# Reshaping a nanobody against a helix-turn-helix regulator

The target was a helix-turn-helix transcriptional regulator from Hyphomonadaceae, or possibly one domain of it: MSKKNLPLCPVSRTAFIIGSRWTSEIIRELVDHGPRRFSDFEAALAGIAPNTLSNRLKMLEDHDVISRKIYDTHPPRSEYHLTDKGLKMRPIIDAMRLWGQQSS

The starting binder was this nanobody: QVQLQESGGGLVQPGGSLRLSCAASGDISSIYSFGWYRQAPGHQRELVAVKYEGGLELYTESVKGRFTISRDNARKMVYLQMNSLKPEDTAVYYCNALDVRRGRSGIIFYRYWGQGTQVTVSS

Predicted structure:
């Protein structure tokens, strides 16, 4: 059975996208700061391996949560942006934030 | 461009009430969410309440049932009604707006903050 077959449970469908380590924090960076470069994620997510970050960004692109834009500069620069679909995850990130604020 | 200015803070006894106001200037037609954050000395700034364009409201647990966020588009105002205030609510309160616009390749975010208003709850 392919892992691309999404579960019937809505929570499980969401967890399929954001359930890997770092993924919710990548989305948090975008909802908090707007467009970000790869190096911005590296700085914000201390300890993430570049290959792990690359794989997470690829997965989010594949699910249409983010998009990559390449600017024609010298050197060329790419930025990651939330899509319309990705923006709808903002209340989820805010709920995680509110829950986390309770931890003492 | 949006500019935000908070008012309504002050000193109040425990159990009292305050209403914070946030006056917005500029074009607010594309504002996706308004929020209130607070920061106490020695603590990180925390989200208190947020209201999205679709009407969904989220609150931090410690203020549920006591605080209410509201928005008056005609007057370009956002409010935080704070009832049953506790000493733990003492902080600088900041209004925040997220303006979301469509660009050619995605969504462009403009985030605005007010200067803050002090709330002090002292017995």
């Amino acid at each position: 059975m392919s892992k691309k077959n999404l579960p019937l449970c809505p929570v499980s469908r969401t967890a399929f996208i954001i359930g890997s380590r770092w993924t919710s924090e990548i989305i948090r960076e975008l909802v908090d700061h707007g467009p970000r470069r790869f190096s911005d994620f590296e700085a914000a997510l201390a300890g993430i391996a570049p290959n792990t970050l690359s794989n997470r960004l690829k997965m989010l692109e594949d699910h249409d949560v983010i998009s990559r834009k390449i600017y024609d500069t010298h050197p060329p620069r790419s930025e990651y942006h939330l899509t319309d679909k990705g923006l709808k995850m903002r209340p989820i990130i805010d709920a995680m934030r509110l829950w986390g604020q309770q931890s003492s | 461009q949006v500019q935000l200015q908070e008012s309504g803070g002050g000193l109040v006894q425990p159990g009292g009430s305050l209403r914070l106001s946030c006056a917005a200037s500029g074009d607010i037609s594309s504002i996706y969410s308004f929020g209130w954050y607070r920061q106490a000395p020695g603590h990180q700034r925390e989200l208190v309440a947020v209201k999205y364009e679709g009407g969904l409201e989220l609150y931090t647990e410690s203020v549920k049932g006591r605080f209410t966020i509201s928005r008056d588009n005609a007057r370009k105002m956002v409010y935080l009604q704070m009832n049953s205030l506790k000493p733990e609510d003492t902080a600088v309160y900041y209004c925040n707006a997220l303006d979301v616009r469509r660009g050619r390749s995605g969504i462009i975010f403009y985030r605005y903050w007010g200067q803050g208003t002090q709330v002090t709850v002292s017995s």

Let's begin with the site, numbering each chain sequentially rather than by an antibody scheme. The nanobody's framework and CDR2 lay along a helical stretch of the target, from Arg90 to Gln102. CDR1 touched the target's Leu87 and Arg90, while CDR3 reached across to its Val31, Lys69, Leu82 and Asp84.

Every structure and binding outcome here was computed, not measured. Each trial was built on the best design so far, the current lead, and compared with it. Swapped residues always belong to the binder, and the residues they touch belong to the target.

## Trial 1: Leu58Met

We start in CDR2, where Leu58 rested against the target's Pro91, Asp94, Ala95 and Leu98. With methionine there, predicted binding worsened, and the swap was dropped.

The variant could not be placed on the target with confidence, so its contacts were unknown. Perhaps this largely nonpolar patch suited a compact, branched side chain better than a longer, flexible one.

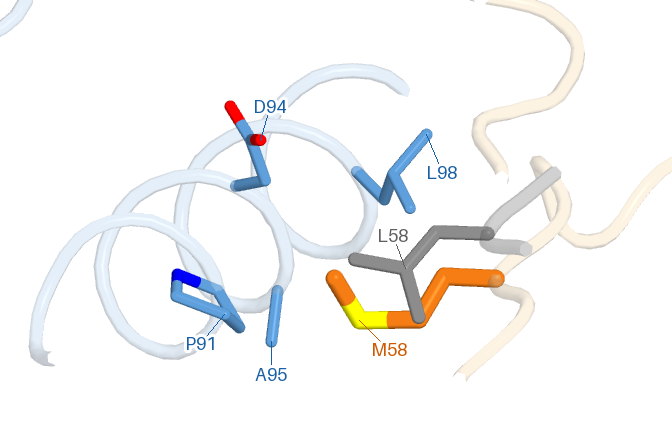
Leu58Met is shown with the old side chain in gray, the new one in orange, and the target's Pro91, Asp94, Ala95 and Leu98 in blue. Each close-up shows one of several predicted models, with close polar atoms joined by dashes; the text follows the consensus of the predictions, so the two can differ.

## Trial 2: Arg111Gly

In CDR3, Arg111 sat close to the target's Arg90, one positive charge beside another. The glycine variant's predicted affinity was similar to the current lead's, so arginine stayed.

Again, no reliable pose emerged. We can only infer, cautiously, that removing the like charge was not enough by itself.

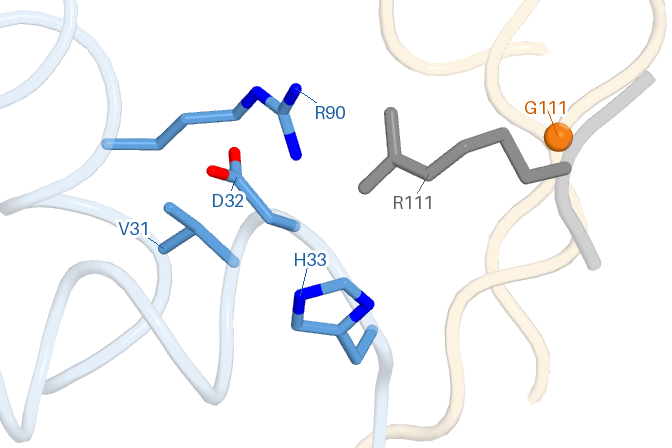
Arg111Gly is shown near the target's Val31, Asp32, His33 and Arg90.

## Trial 3: Val50Asn

Val50, in CDR2, only grazed the target's Asp94. Modelled binding strength for the asparagine variant seemed lower than for the current lead, and valine was kept.

The pose was uncertain, so contacts offered no explanation. Valine favors β-strands far more than asparagine does, and it may have been supporting the nanobody's own structure.

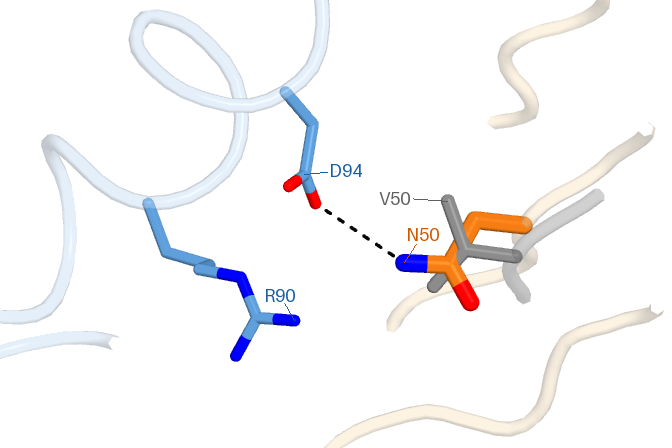
Val50Asn is shown with the target's Arg90 and Asp94.

## Trial 4: Ser33Thr

Over in CDR1, Ser33 just brushed the target's Arg90. With threonine, the predicted grip neither tightened nor loosened, and we stayed with serine.

Thr33 made no persistent contact. Its extra methyl group apparently found nothing useful to touch.

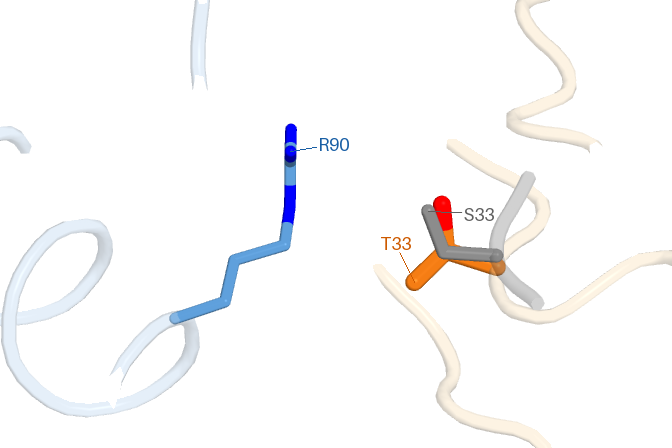
Ser33Thr is shown beside the target's Arg90.

## Trial 5: Tyr52His

Tyr52, in CDR2, leaned on the target's Arg90 and Pro91 and hydrogen-bonded to Asp94. When it became histidine, predicted binding held, leaving the current lead unchanged.

His52 kept those interactions, although the binder's Tyr32 lost contact with Arg90. A flat ring with a hydrogen-bonding group seemed to be enough here, and both residues offer that.

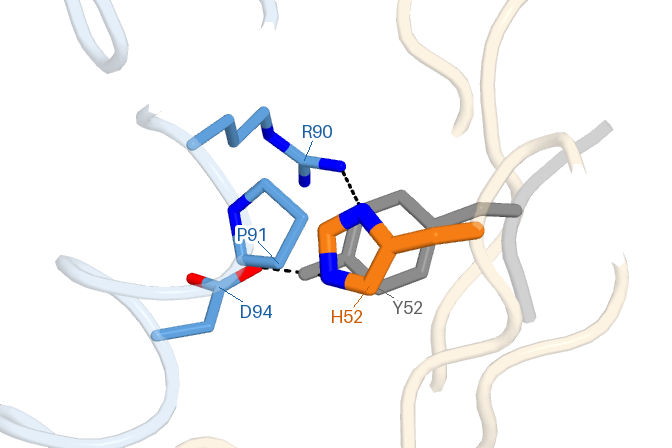
Tyr52His is shown with the target's Arg90, Pro91 and Asp94.

## Trial 6: Ser105Tyr

Back in CDR3, Ser105 made a hydrogen bond to the target's Lys69. The tyrosine variant had higher predicted affinity and became the current lead.

Tyr105 lay against Lys69 and His81 and formed a hydrogen bond to Ser67 involving the backbone. The binder's Ile107 also gained packing and a backbone-to-backbone hydrogen bond with the target's Leu82, and the binder's Arg102 settled against Asp84. The broad ring probably helped seat the whole loop on the target's strands.

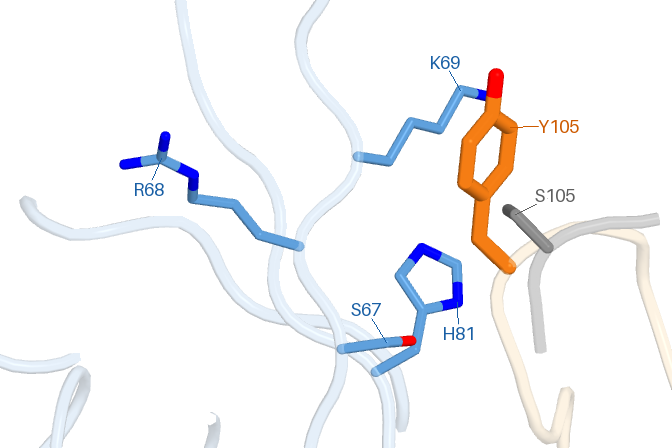
Ser105Tyr is shown with the target's Ser67, Arg68, Lys69 and His81.

## Trial 7: Arg111Trp

Now we return to Arg111, still beside the like charge of the target's Arg90. Computed binding for the tryptophan variant seemed stronger than for the current lead, and the swap was carried forward.

Trp111 rested on Asp32 and His33, while the binder's Phe109 lost contact with Val31. Glycine had removed the charge too, without benefit, albeit in an earlier design. The gain therefore likely came from the surface that the large ring covered.

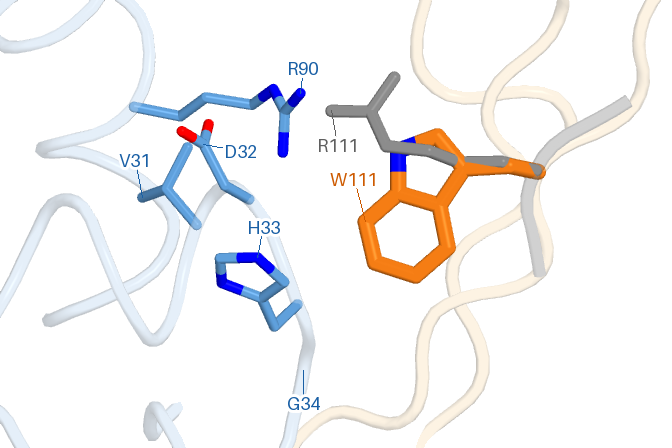
Arg111Trp is shown with the target's Val31, Asp32, His33, Gly34 and Arg90.

## Trial 8: Ile108Arg

Ile108, in CDR3, made only glancing contact with the target's Pro35 and His81. With arginine, the predicted grip loosened sharply, and the swap was set aside.

Arg108 itself looked well placed: it touched Pro35, hydrogen-bonded to Tyr71 and formed a salt bridge with Glu79. But the binder's Tyr105 lost its hold on Ser67, Lys69 and His81. In this version of the loop, the new interactions apparently cost more than they brought.

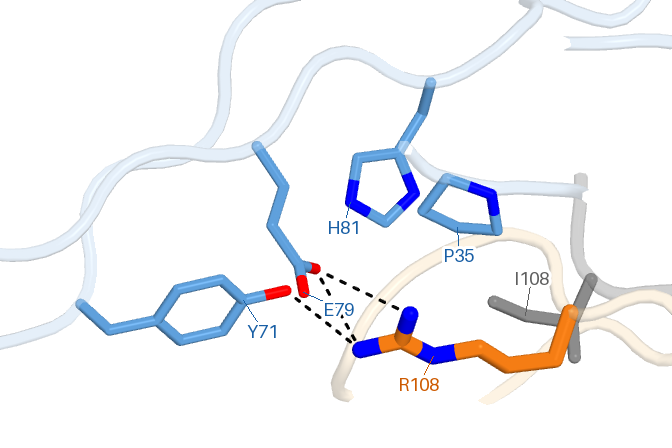
Ile108Arg is shown with the target's Pro35, Tyr71, Glu79 and His81.

## Trial 9: Leu98Thr, Gly103Tyr and Ile107Ala

These swaps all fell in CDR3. Leu98 touched the target's Arg90, and Gly103 had no lasting contact. Ile107 lay against Leu82, Asp84 and Leu87, with its backbone bonded to that of Leu82. Predicted binding improved, and the variant took over as the current lead.

Thr98 hydrogen-bonded to Arg90, Tyr103 both packed against and hydrogen-bonded to His81, and Ala107 kept only the backbone bond. The binder's Ser33 also gained a hydrogen bond to Arg90, while a few peripheral contacts came and went. Polar partners for that arginine plausibly helped, but no single swap could take the credit.

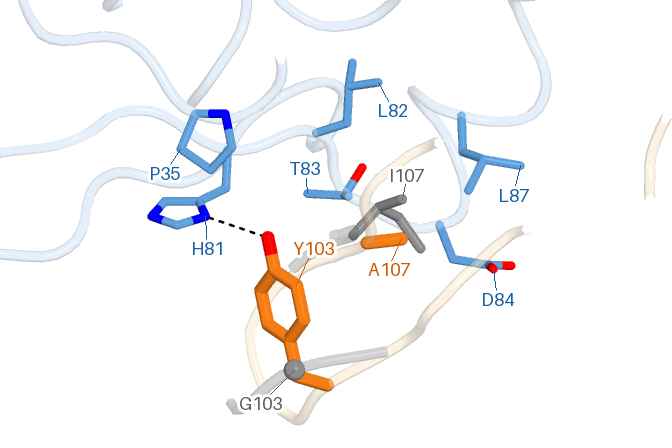
Ile107Ala and Gly103Tyr are shown with the target's Pro35, His81, Leu82, Thr83, Asp84 and Leu87.

## Trial 10: Tyr32Ser, Thr98Ile and Val100Ile

Tyr32, in CDR1, lay against the target's Arg90. In CDR3, Thr98 hydrogen-bonded to that same arginine, and Val100 touched Leu87. The variant's predicted affinity was lower, so none of these swaps was kept.

Ser32 now hydrogen-bonded to Arg90, Ile98 merely packed against it, and Ile100 still touched Leu87. The binder's Trp111 lost its contact with Arg90. The rearrangement around that arginine may have been the cost, though the swaps could not be separated.

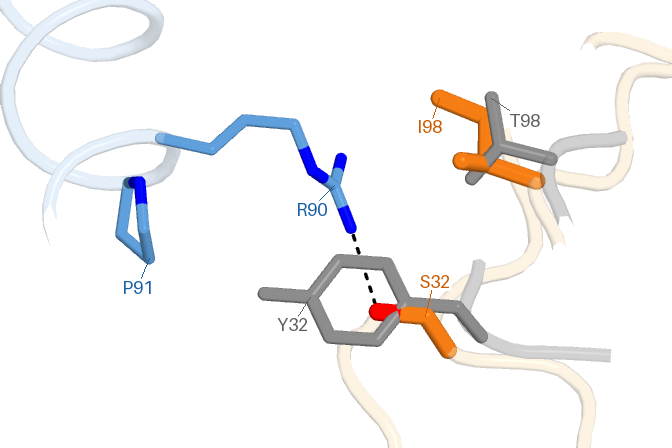
Tyr32Ser and Thr98Ile are shown with the target's Arg90 and Pro91.

## Trial 11: Tyr103Asn

Tyr103, in CDR3, held the target's His81 through packing and a hydrogen bond. Modelled binding strength with asparagine seemed level with the current lead's, and tyrosine remained.

Asn103 hardly reached His81. Elsewhere in the binder, Tyr32 regained the target's Leu87 and Ile108 lost Gly34. So the tyrosine's contacts appeared dispensable, suggesting that they had not driven the gain in trial 9.

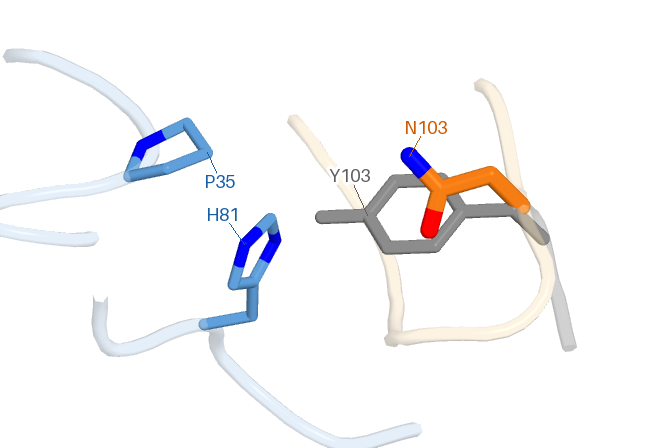
Tyr103Asn is shown with the target's Pro35 and His81.

## Trial 12: Phe109Trp

Phe109, in CDR3, nestled among the target's Val31, Leu82, Leu87 and Arg90. With tryptophan, the predicted grip loosened greatly, and phenylalanine stayed.

Trp109 kept the other contacts but lost Leu82. This mostly hydrophobic pocket probably fitted phenylalanine closely, leaving the larger ring unable to sit as deeply.

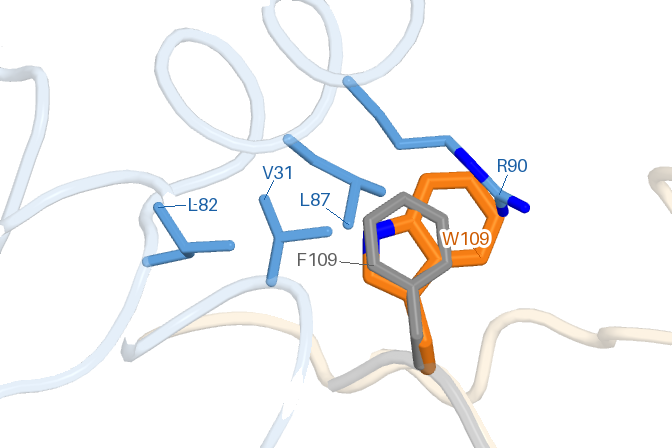
Phe109Trp is shown with the target's Val31, Leu82, Leu87 and Arg90.

## Trial 13: Tyr32Ser, Thr98Val and Gly106Leu

Tyr32 and Thr98 both still engaged the target's Arg90, by packing and hydrogen bonding respectively. Gly106, in CDR3, skimmed Leu82 and Thr83. Predicted binding worsened substantially, and the current lead stood.

Ser32 hydrogen-bonded to Arg90, Val98 packed against it, and Leu106 met Pro35 and His81. Meanwhile, the binder's Tyr103 lost His81, and its Tyr105 lost the bond to Ser67. Replacing a flexible glycine may have distorted the loop, but the other swaps resembled those of trial 10 and could share the blame.

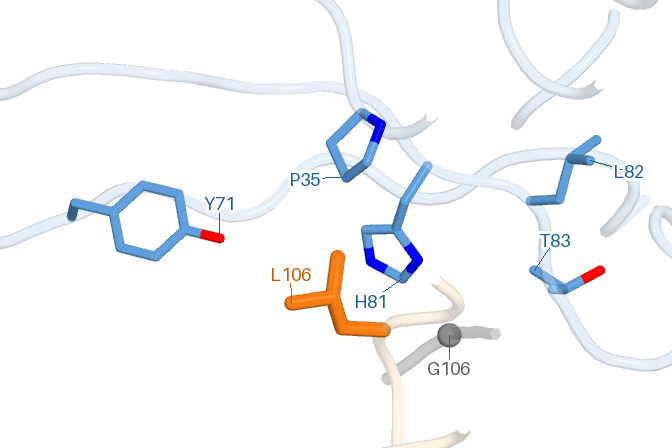
Gly106Leu is shown with the target's Pro35, Tyr71, His81, Leu82 and Thr83.

## Trial 14: Ile108Arg

Here is Ile108Arg again, now in a loop carrying Thr98, Tyr103 and Ala107, where Ile108 rested on the target's Gly34 and Pro35. The variant's predicted affinity was higher, making it the current lead.

Arg108 kept both contacts, and the binder's Ala107 gained one with Leu87. This time there was no salt bridge to Glu79, and the binder's Tyr105 held its place. The remodelled loop seemed to accommodate arginine without disruption, although the contacts explained the gain only partly.

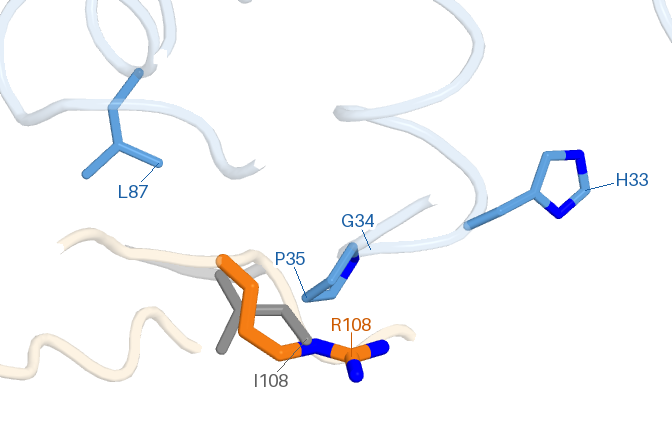
Ile108Arg is shown with the target's His33, Gly34, Pro35 and Leu87.

## Trial 15: Tyr32Thr, Arg102Glu and Arg108Lys

Tyr32 lay against the target's Arg90. In CDR3, Arg102 formed a salt bridge with Asp84, and Arg108 covered Gly34 and Pro35. Computed binding for the variant seemed far weaker than for the current lead, and it was discarded.

Thr32 and Glu102 made no stable contacts, and Lys108 kept only Pro35. The binder's Tyr103 moved from His81 to Pro35, and its Arg104 reached Tyr71 and Glu79. Putting a negative charge near Asp84 was a likely cause, but it was never tested alone.

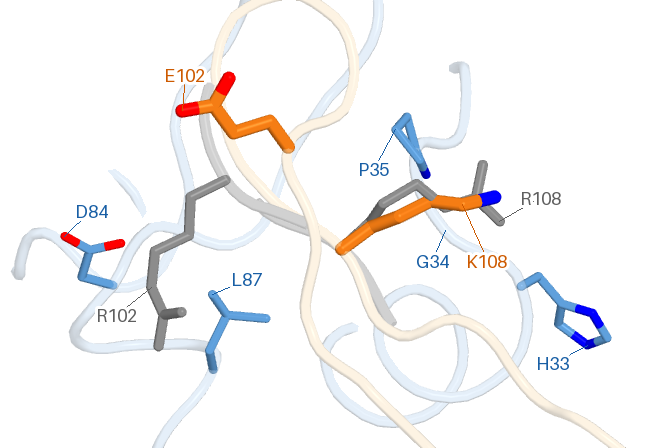
Arg108Lys and Arg102Glu are shown with the target's His33, Gly34, Pro35, Asp84 and Leu87.

## Trial 16: Ala107Gly, Arg108Lys and Trp111Asp

In CDR3, Ala107 bonded to the backbone of the target's Leu82 and touched Leu87, while Arg108 lay on Gly34 and Pro35. Trp111 by now covered Val31, Asp32 and Arg90 and hydrogen-bonded to Val31's backbone. The predicted grip loosened dramatically, and the swaps were rejected.

The pose shifted, and none of the new residues held a contact. The binder's Tyr103 and Tyr105 also lost their hydrogen bonds. Lost packing, a floppier backbone and an aspartate near Asp32 could each have contributed.

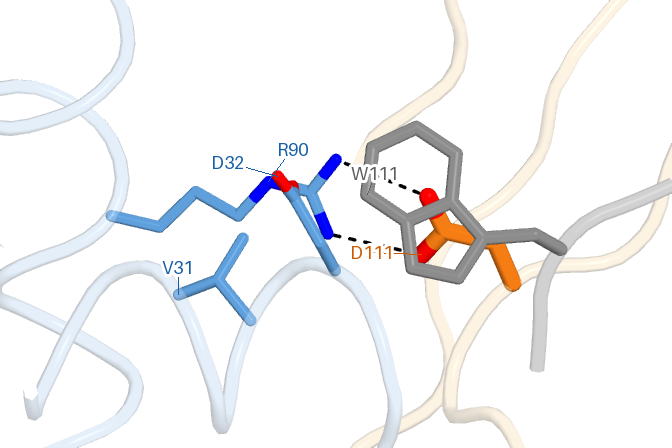
Trp111Asp is shown with the target's Val31, Asp32 and Arg90.

## The overall best design

The best design came from trial 14 and carried Leu98Thr, Gly103Tyr, Ser105Tyr, Ile107Ala, Ile108Arg and Arg111Trp, all in CDR3. It was predicted to bind far better than the starting nanobody, with a confidently modelled interface.

Its sequence was: QVQLQESGGGLVQPGGSLRLSCAASGDISSIYSFGWYRQAPGHQRELVAVKYEGGLELYTESVKGRFTISRDNARKMVYLQMNSLKPEDTAVYYCNATDVRRYRYGARFYWYWGQGTQVTVSS

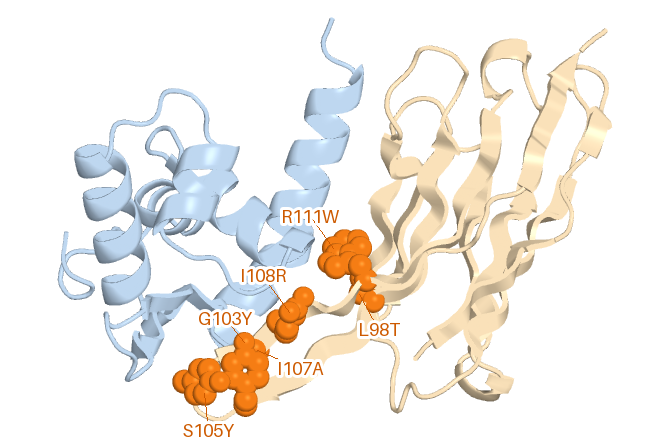
The whole final complex is shown with the target in pale blue, the binder in pale orange, and side chains that differ from the start as orange spheres.

## What this target wants from a binder

Along the target's helical stretch, the predictions favored leucine at binder position 58, valine at 50, and a hydrogen-bonding ring at 52, facing Asp94. The binder's Leu47 and Thr60 also contacted this stretch but were never varied. Around the target's Arg90, the best design combined hydroxyl groups at 33 and 98 with aromatic packing, including Tyr32.

In CDR3, the clearest predicted preferences were tyrosine at 105 against the target's Lys69 and His81, phenylalanine at 109 in the pocket by Leu82 and Leu87, and tryptophan at 111 by Val31 and Asp32. Alanine at 107 was enough to keep the backbone bond to Leu82, and position 103 tolerated tyrosine or asparagine. Arginine at 108 was favored only in the remodelled loop.

The predictions argued against enlarging the ring at 109 and, less certainly, against bulk at 106 or acidic residues at 102 and 111, facing the target's aspartates. Above all, they favored keeping the whole loop seated, because a new salt bridge did not make up for dislodging Tyr105.